# An antibody Fv against a DUF302 domain-containing protein from Actinomycetota

The target, an Actinomycetota DUF302 domain-containing protein or one domain of it: MDIALVATTRGPFDEAVARTRKALGDQGFGVLTEIDIKTTLNAKLGGGAGDELGDYLILGACNPQFAQRALKALPQIGVLLPCNVVLRTGADEDGVVVVEAMNPKLMAEVTDEPALVDIAAEVGRRLQAALDSL

The starting Fv: VH: EVQLVQSGAEVKKPGASVKVSCKASGYNLNDYAMHWVRQAPGQGLEWIGYIVPLFGTTTYARKFQGRVTMTADTSTSTVYMELSSLRSEDTAVYYCARRTYEIPYGFVYWGQGTLVTVSS VL: DVQVTQSPSSLSASVGDRVTITCRSSQSLSEDKAKKFLSWYLHKPGKAPQLLIYEASNLASGVPDRFSGSGSGTDFTLTISSLQPEDFATYYCQQAVSKVRTFGQGTKVEIK

HC and LC denote the antibody's heavy and light chains, and residues are numbered sequentially along each chain. All complexes are computed models, so the contacts and binding outcomes are predictions rather than measurements.

The site centers on a target helix running from Pro114 to Arg125, together with the loop before it and nearby helical residues such as Arg69 and Lys105. In the starting design, the HC loops lie along this helix, while LC Lys99 reaches the target backbone around Asp112. Each variant is built on the best design so far, the incumbent, and compared with it.

## The edge of CDR-H2 and the CDR-L3 loop

Predicted affinity following HC Thr57Ser turns out higher, and this variant becomes the incumbent. The CDR-H2 residue only grazes target Glu109, whether as threonine or as serine. The change keeps the hydroxyl and removes a methyl group, but the contacts do not explain the gain.

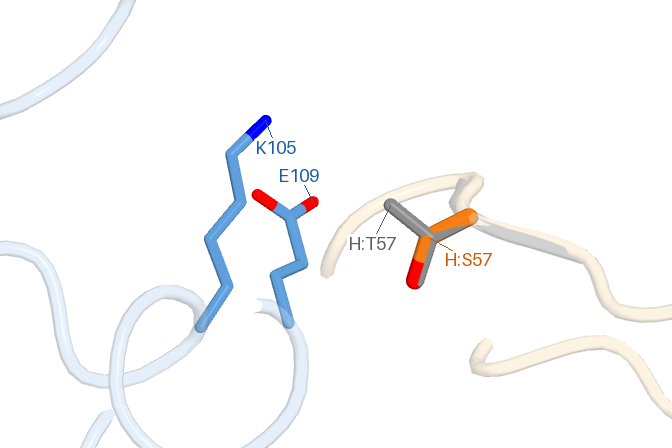
HC Thr57Ser, with the old side chain in gray, the new one in orange, and target Lys105 and Glu109 in blue. Only one of the repeated predictions is pictured each time, with dashes for its possible hydrogen bonds; the description keeps to bonds found in a majority of the models.

In this binder, LC Ala96Val sharply reduces predicted binding and is not kept. The alanine, in CDR-L3, sits just within reach of target Pro114. With valine, the antibody cannot be placed reliably on the target, so there are no new contacts to interpret. One possibility is that a branched side chain is too bulky here.

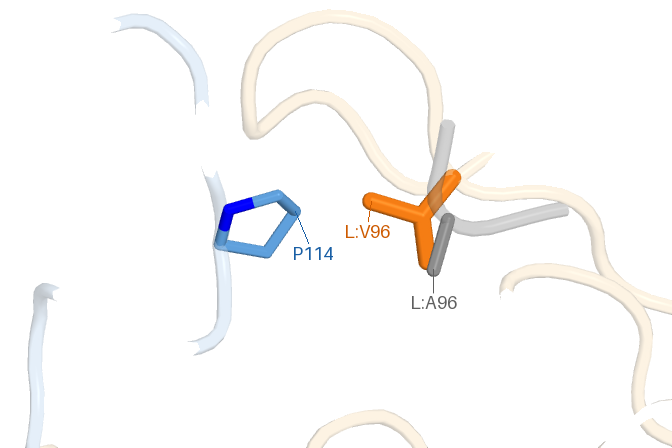
LC Ala96Val, overlaid on the incumbent's pose, beside target Pro114.

Modelled binding strength for the LC Ser98Gly variant seems far lower than for the incumbent, so serine stays. This CDR-L3 residue lightly brushes target Asp112 and Pro114, and the glycine variant has no dependable binding orientation. Glycine removes a hydroxyl and frees the backbone, which may unsettle the loop that presents LC Lys99.

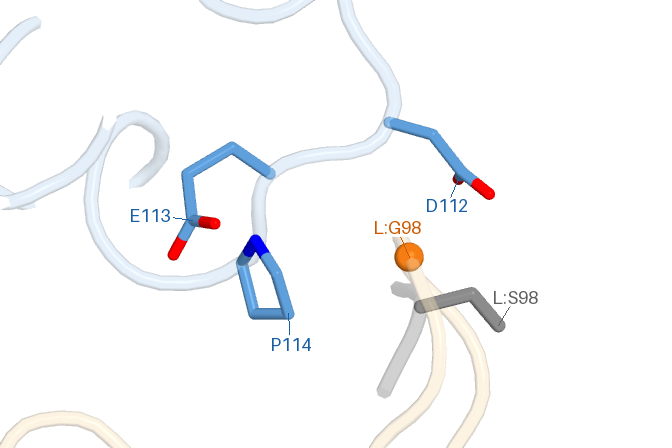
LC Ser98Gly, overlaid on the incumbent's pose, with target Asp112, Glu113 and Pro114.

## CDR-H1 and CDR-H3 at the target's arginines

Computed affinity following HC Asn30Thr turns out lower, and the change is dropped. In CDR-H1, the asparagine rests against target Arg125, whereas threonine makes only marginal contact with that arginine and with target Ala121. Threonine branches closer to the backbone and may lack the reach to preserve the packing.

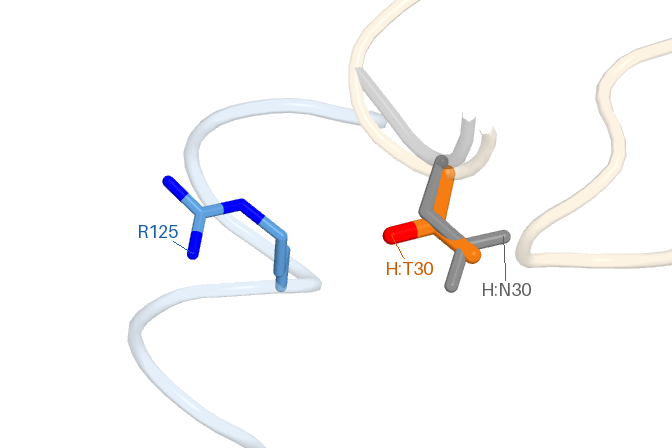
HC Asn30Thr beside target Arg125.

HC Tyr101Val boosts this binder's predicted binding and is carried forward. Both residues lie against target Arg69 from CDR-H3, so the contact needs neither the ring nor its hydroxyl. A compact side chain may be easier to accommodate there, although no new interaction accounts for the improvement.

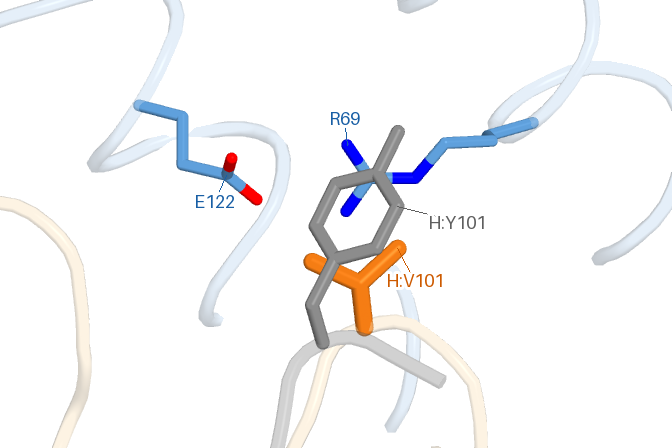
HC Tyr101Val with target Arg69 and Glu122.

For the variant combining HC Met34Ile and HC Val101Phe, expected binding strength seems lower than for the incumbent, and neither change is kept. HC position 34, in CDR-H1, has no consistent contact with the target in either form. The phenylalanine retains target Arg69 and adds Phe66, while LC Lys35 gains packing against target Ala73. Extra contact therefore does not guarantee a better design. The result fits a preference for a small residue at HC 101, but the isoleucine could equally be responsible.

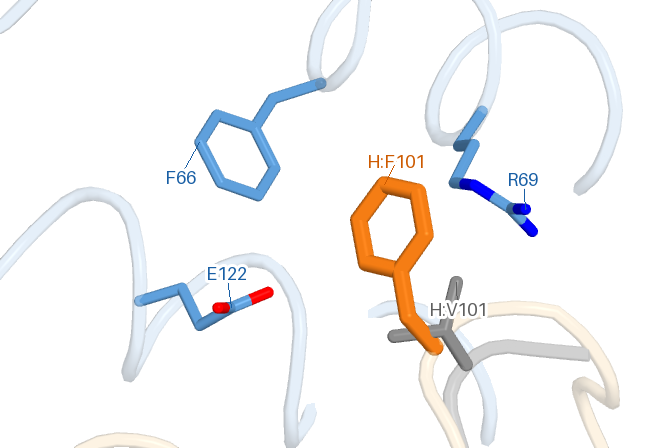
HC Val101Phe with target Phe66, Arg69 and Glu122.

## Along the target helix from Pro114 to Arg125

Predicted affinity following LC Ala96Val, now on the incumbent carrying HC Val101, turns out much lower, and alanine remains. This time the model shows valine pressing against target Pro114. LC Lys35 loses its salt bridge to target Glu113, and its hydrogen bond to the target Ala73 backbone passes to LC Lys36. The LC Lys99 backbone also loses a hydrogen bond to target Asp112. The added bulk appears to gain local packing at the expense of neighboring polar contacts.

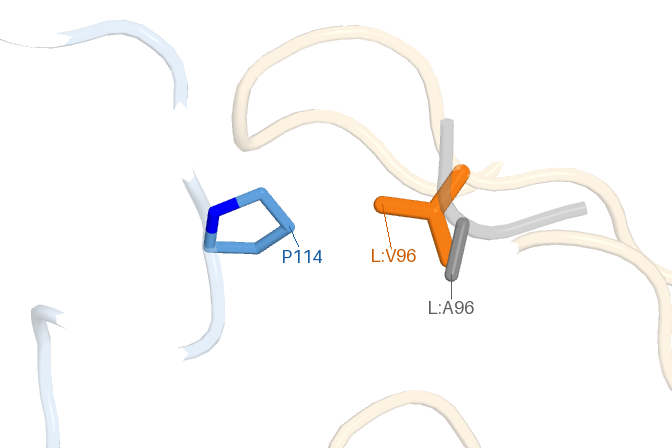
LC Ala96Val next to target Pro114.

In this binder, HC Val52Ile together with HC Arg99Ser boosts modelled binding, and both enter the incumbent. In CDR-H2, valine scarcely reaches target Val117 and Ala121, while the longer isoleucine packs against both, although HC Leu54 loses its packing on that alanine. In CDR-H3, the arginine forms a salt bridge with target Asp118 but also sits near the positive charge of target Arg69. Serine gives up both the attraction and the repulsion, and only skims the aspartate. Better hydrophobic filling and relief of charge repulsion are each plausible, but their contributions cannot be separated.

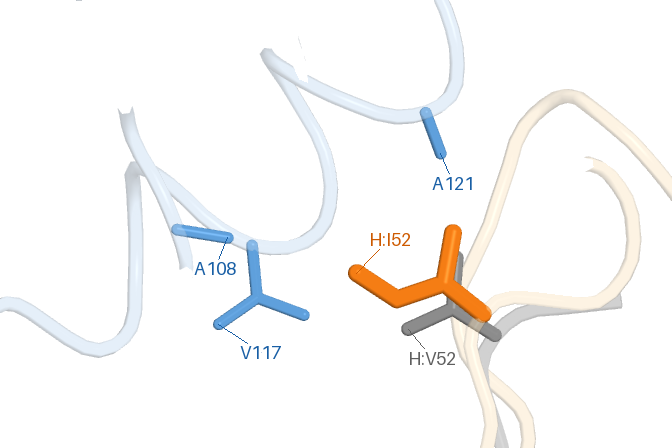
HC Val52Ile with target Ala108, Val117 and Ala121.

Computed binding strength for the HC Leu54Val variant seems higher than for the incumbent, which it replaces. Leucine at this CDR-H2 position contacts target Gly124 and Arg125. Valine contacts target Ala121 and Arg125, and the neighboring HC Phe55 takes over the glycine. Alanine and glycine leave this face of the helix fairly flat, so a shorter side chain may let the loop settle more snugly.

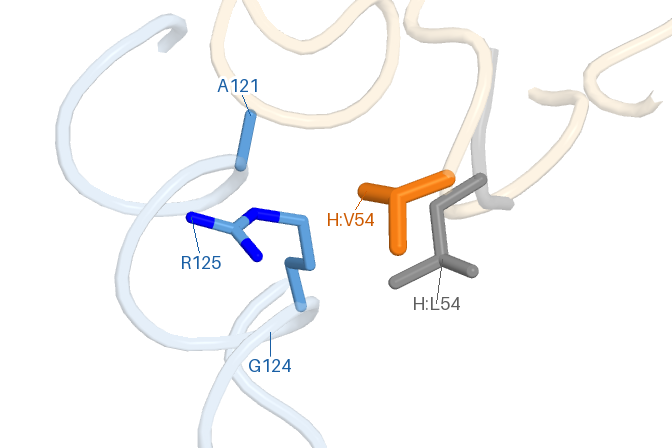
HC Leu54Val with target Ala121, Gly124 and Arg125.

On this updated incumbent, predicted affinity following LC Ala96Val turns out lower, and the change is set aside. Valine again makes fuller contact with target Pro114 than alanine does. LC Phe37 joins it there, and LC Ser98 gains a hydrogen bond to target Asp112. However, LC Lys99 loses its packing and a backbone hydrogen bond to that aspartate. The penalty is smaller than before, but its recurrence suggests that valine disturbs the seating of CDR-L3.

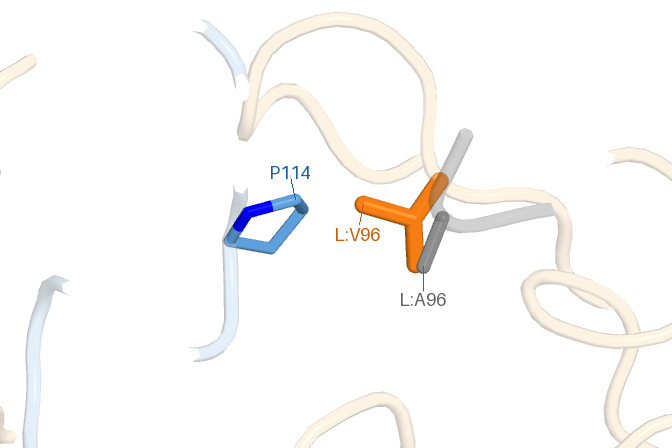
LC Ala96Val and target Pro114.

In this binder, HC Asn28Thr does not appreciably alter predicted binding, so the incumbent keeps asparagine. Either residue lies against target Arg125 from CDR-H1. The preserved packing may be why this position tolerates a substitution that is costly at HC 30.

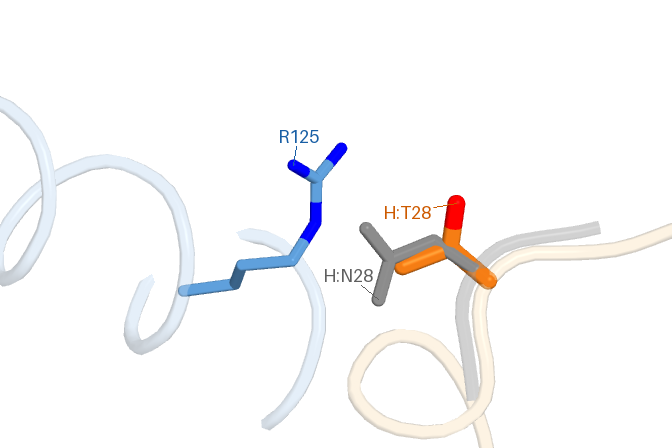
HC Asn28Thr alongside target Arg125.

Modelled binding strength for the variant with HC Tyr50Ala and HC Ser99Leu seems lower than for the incumbent, and both changes are discarded. The CDR-H2 tyrosine covers target Val117, whereas alanine makes no lasting contact. Leucine in CDR-H3 hardly meets target Asp118, just like the serine it replaces. Lost aromatic packing is a likely cost, though placing a hydrophobic group near a carboxylate may also contribute.

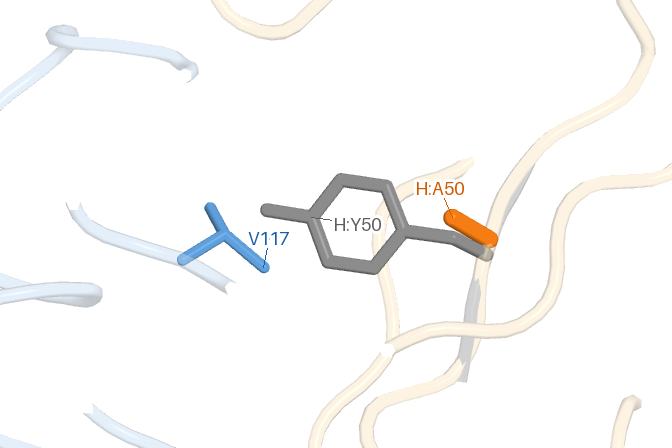
HC Tyr50Ala with target Val117.

## CDR-L3 at the target loop around Asp112

Expected affinity following LC Lys99Tyr turns out far lower, and lysine is retained. Its side chain donates hydrogen bonds to the backbone of target Ala108 and Thr111, its own backbone bonds to target Asp112, and it packs against that aspartate and target Val117. Tyrosine makes only glancing contact with target Asp112 and Pro114, and the antibody shifts on the site. A rigid ring probably cannot substitute for a flexible chain that delivers a positive charge to carbonyls at the end of a helix.

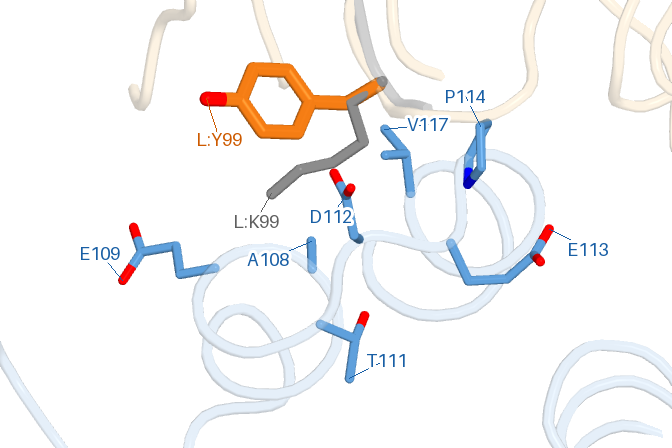
LC Lys99Tyr with target residues including Ala108, Thr111, Asp112, Pro114 and Val117.

LC Lys99Met greatly reduces this binder's computed binding and is not adopted. Methionine keeps a backbone hydrogen bond to target Asp112 and packs against target Asp112, Pro114 and Val117, but lacks lysine's bonds to target Ala108 and Thr111. Elsewhere, HC Tyr50 loses its packing on target Val117 and HC Ile52 on target Ala121, while HC Ser99 gains a hydrogen bond to target Asp118. Because methionine is also long and flexible, the result points to lysine's charged amino group as the important feature.

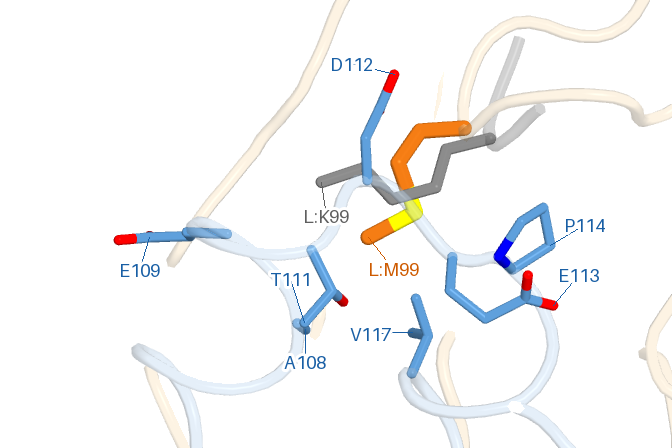
LC Lys99Met among target residues including Ala108, Thr111, Asp112, Pro114 and Val117.

Predicted binding strength for LC Ser98Gly, made on the present incumbent, seems lower, and serine again stays. Both residues have only faint contact with target Asp112 and Pro114, and the visible difference lies next door. LC Lys99 moves its contacts toward target Glu109, losing its bond to target Thr111 as well as packing and a backbone hydrogen bond at target Asp112. This supports the inference that serine helps position the lysine.

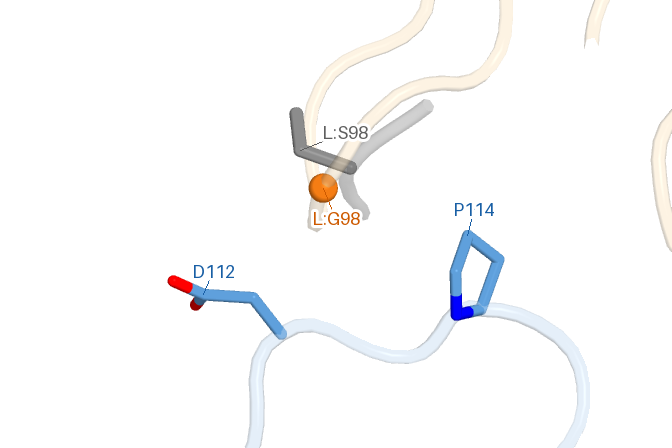
LC Ser98Gly near target Asp112 and Pro114.

## The aromatic residues of CDR-H1 and CDR-H2

Modelled affinity following HC Tyr32Asn with HC Phe55Leu turns out lower, leaving the incumbent unchanged. The tyrosine lies against target Asp118, while asparagine only brushes target Asp118 and Ala121. The phenylalanine spans target Pro104, Lys105, Ala120, Ala121 and Gly124, of which leucine gives up Ala121 and Gly124. HC Val54 picks up the glycine, and HC Ser57 and HC Ser99 gain hydrogen bonds to target Glu109 and Asp118, respectively. These gains apparently do not offset the lost ring surfaces, although neither change is tested alone.

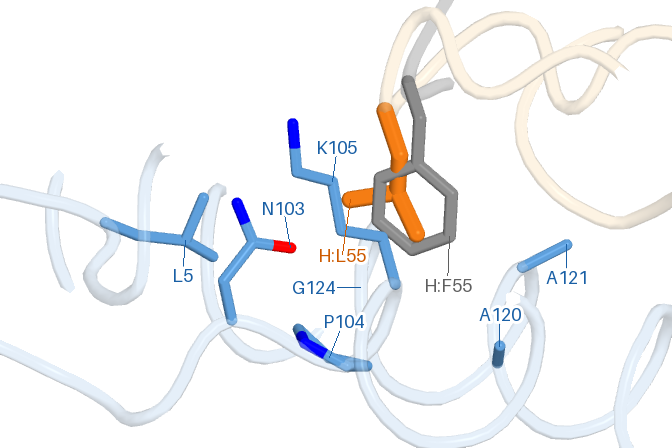
HC Phe55Leu with target residues including Pro104, Lys105, Ala120, Ala121 and Gly124.

## The interface as a whole

The best design carries HC Val52Ile, Leu54Val, Thr57Ser, Arg99Ser and Tyr101Val, with the LC unchanged. It is predicted to bind far better than the starting Fv, and its interface is modelled with confidence.

Its sequence: VH: EVQLVQSGAEVKKPGASVKVSCKASGYNLNDYAMHWVRQAPGQGLEWIGYIIPVFGSTTYARKFQGRVTMTADTSTSTVYMELSSLRSEDTAVYYCARSTVEIPYGFVYWGQGTLVTVSS VL: DVQVTQSPSSLSASVGDRVTITCRSSQSLSEDKAKKFLSWYLHKPGKAPQLLIYEASNLASGVPDRFSGSGSGTDFTLTISSLQPEDFATYYCQQAVSKVRTFGQGTKVEIK

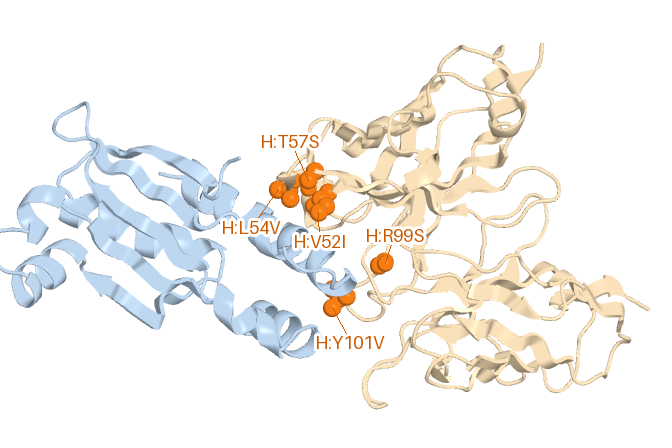
The final complex, with the target in pale blue, the binder in pale orange and the side chains that differ from the start as orange spheres.

The predictions favor a closely fitted hydrophobic CDR-H2 over target Val117, Ala121 and Gly124, with valine at HC 54. Isoleucine at HC 52 and serine at HC 99 are favored as a pair, and the support for aromatic residues at HC 32, 50 and 55 also comes only from paired changes. Single changes favor the smaller serine at HC 57 and valine at HC 101. At target Arg125, the best model keeps a salt bridge from HC Asp31 and packing from HC Asn30, while HC 28 accepts asparagine or threonine.

On the LC, the predictions favor Lys99 bonded to the target backbone, with Ala96 and Ser98 apparently helping to keep it in place. They argue against valine at LC 96, glycine at LC 98, tyrosine or methionine at LC 99 and threonine at HC 30, and against added packing that displaces the polar contacts around target Asp112.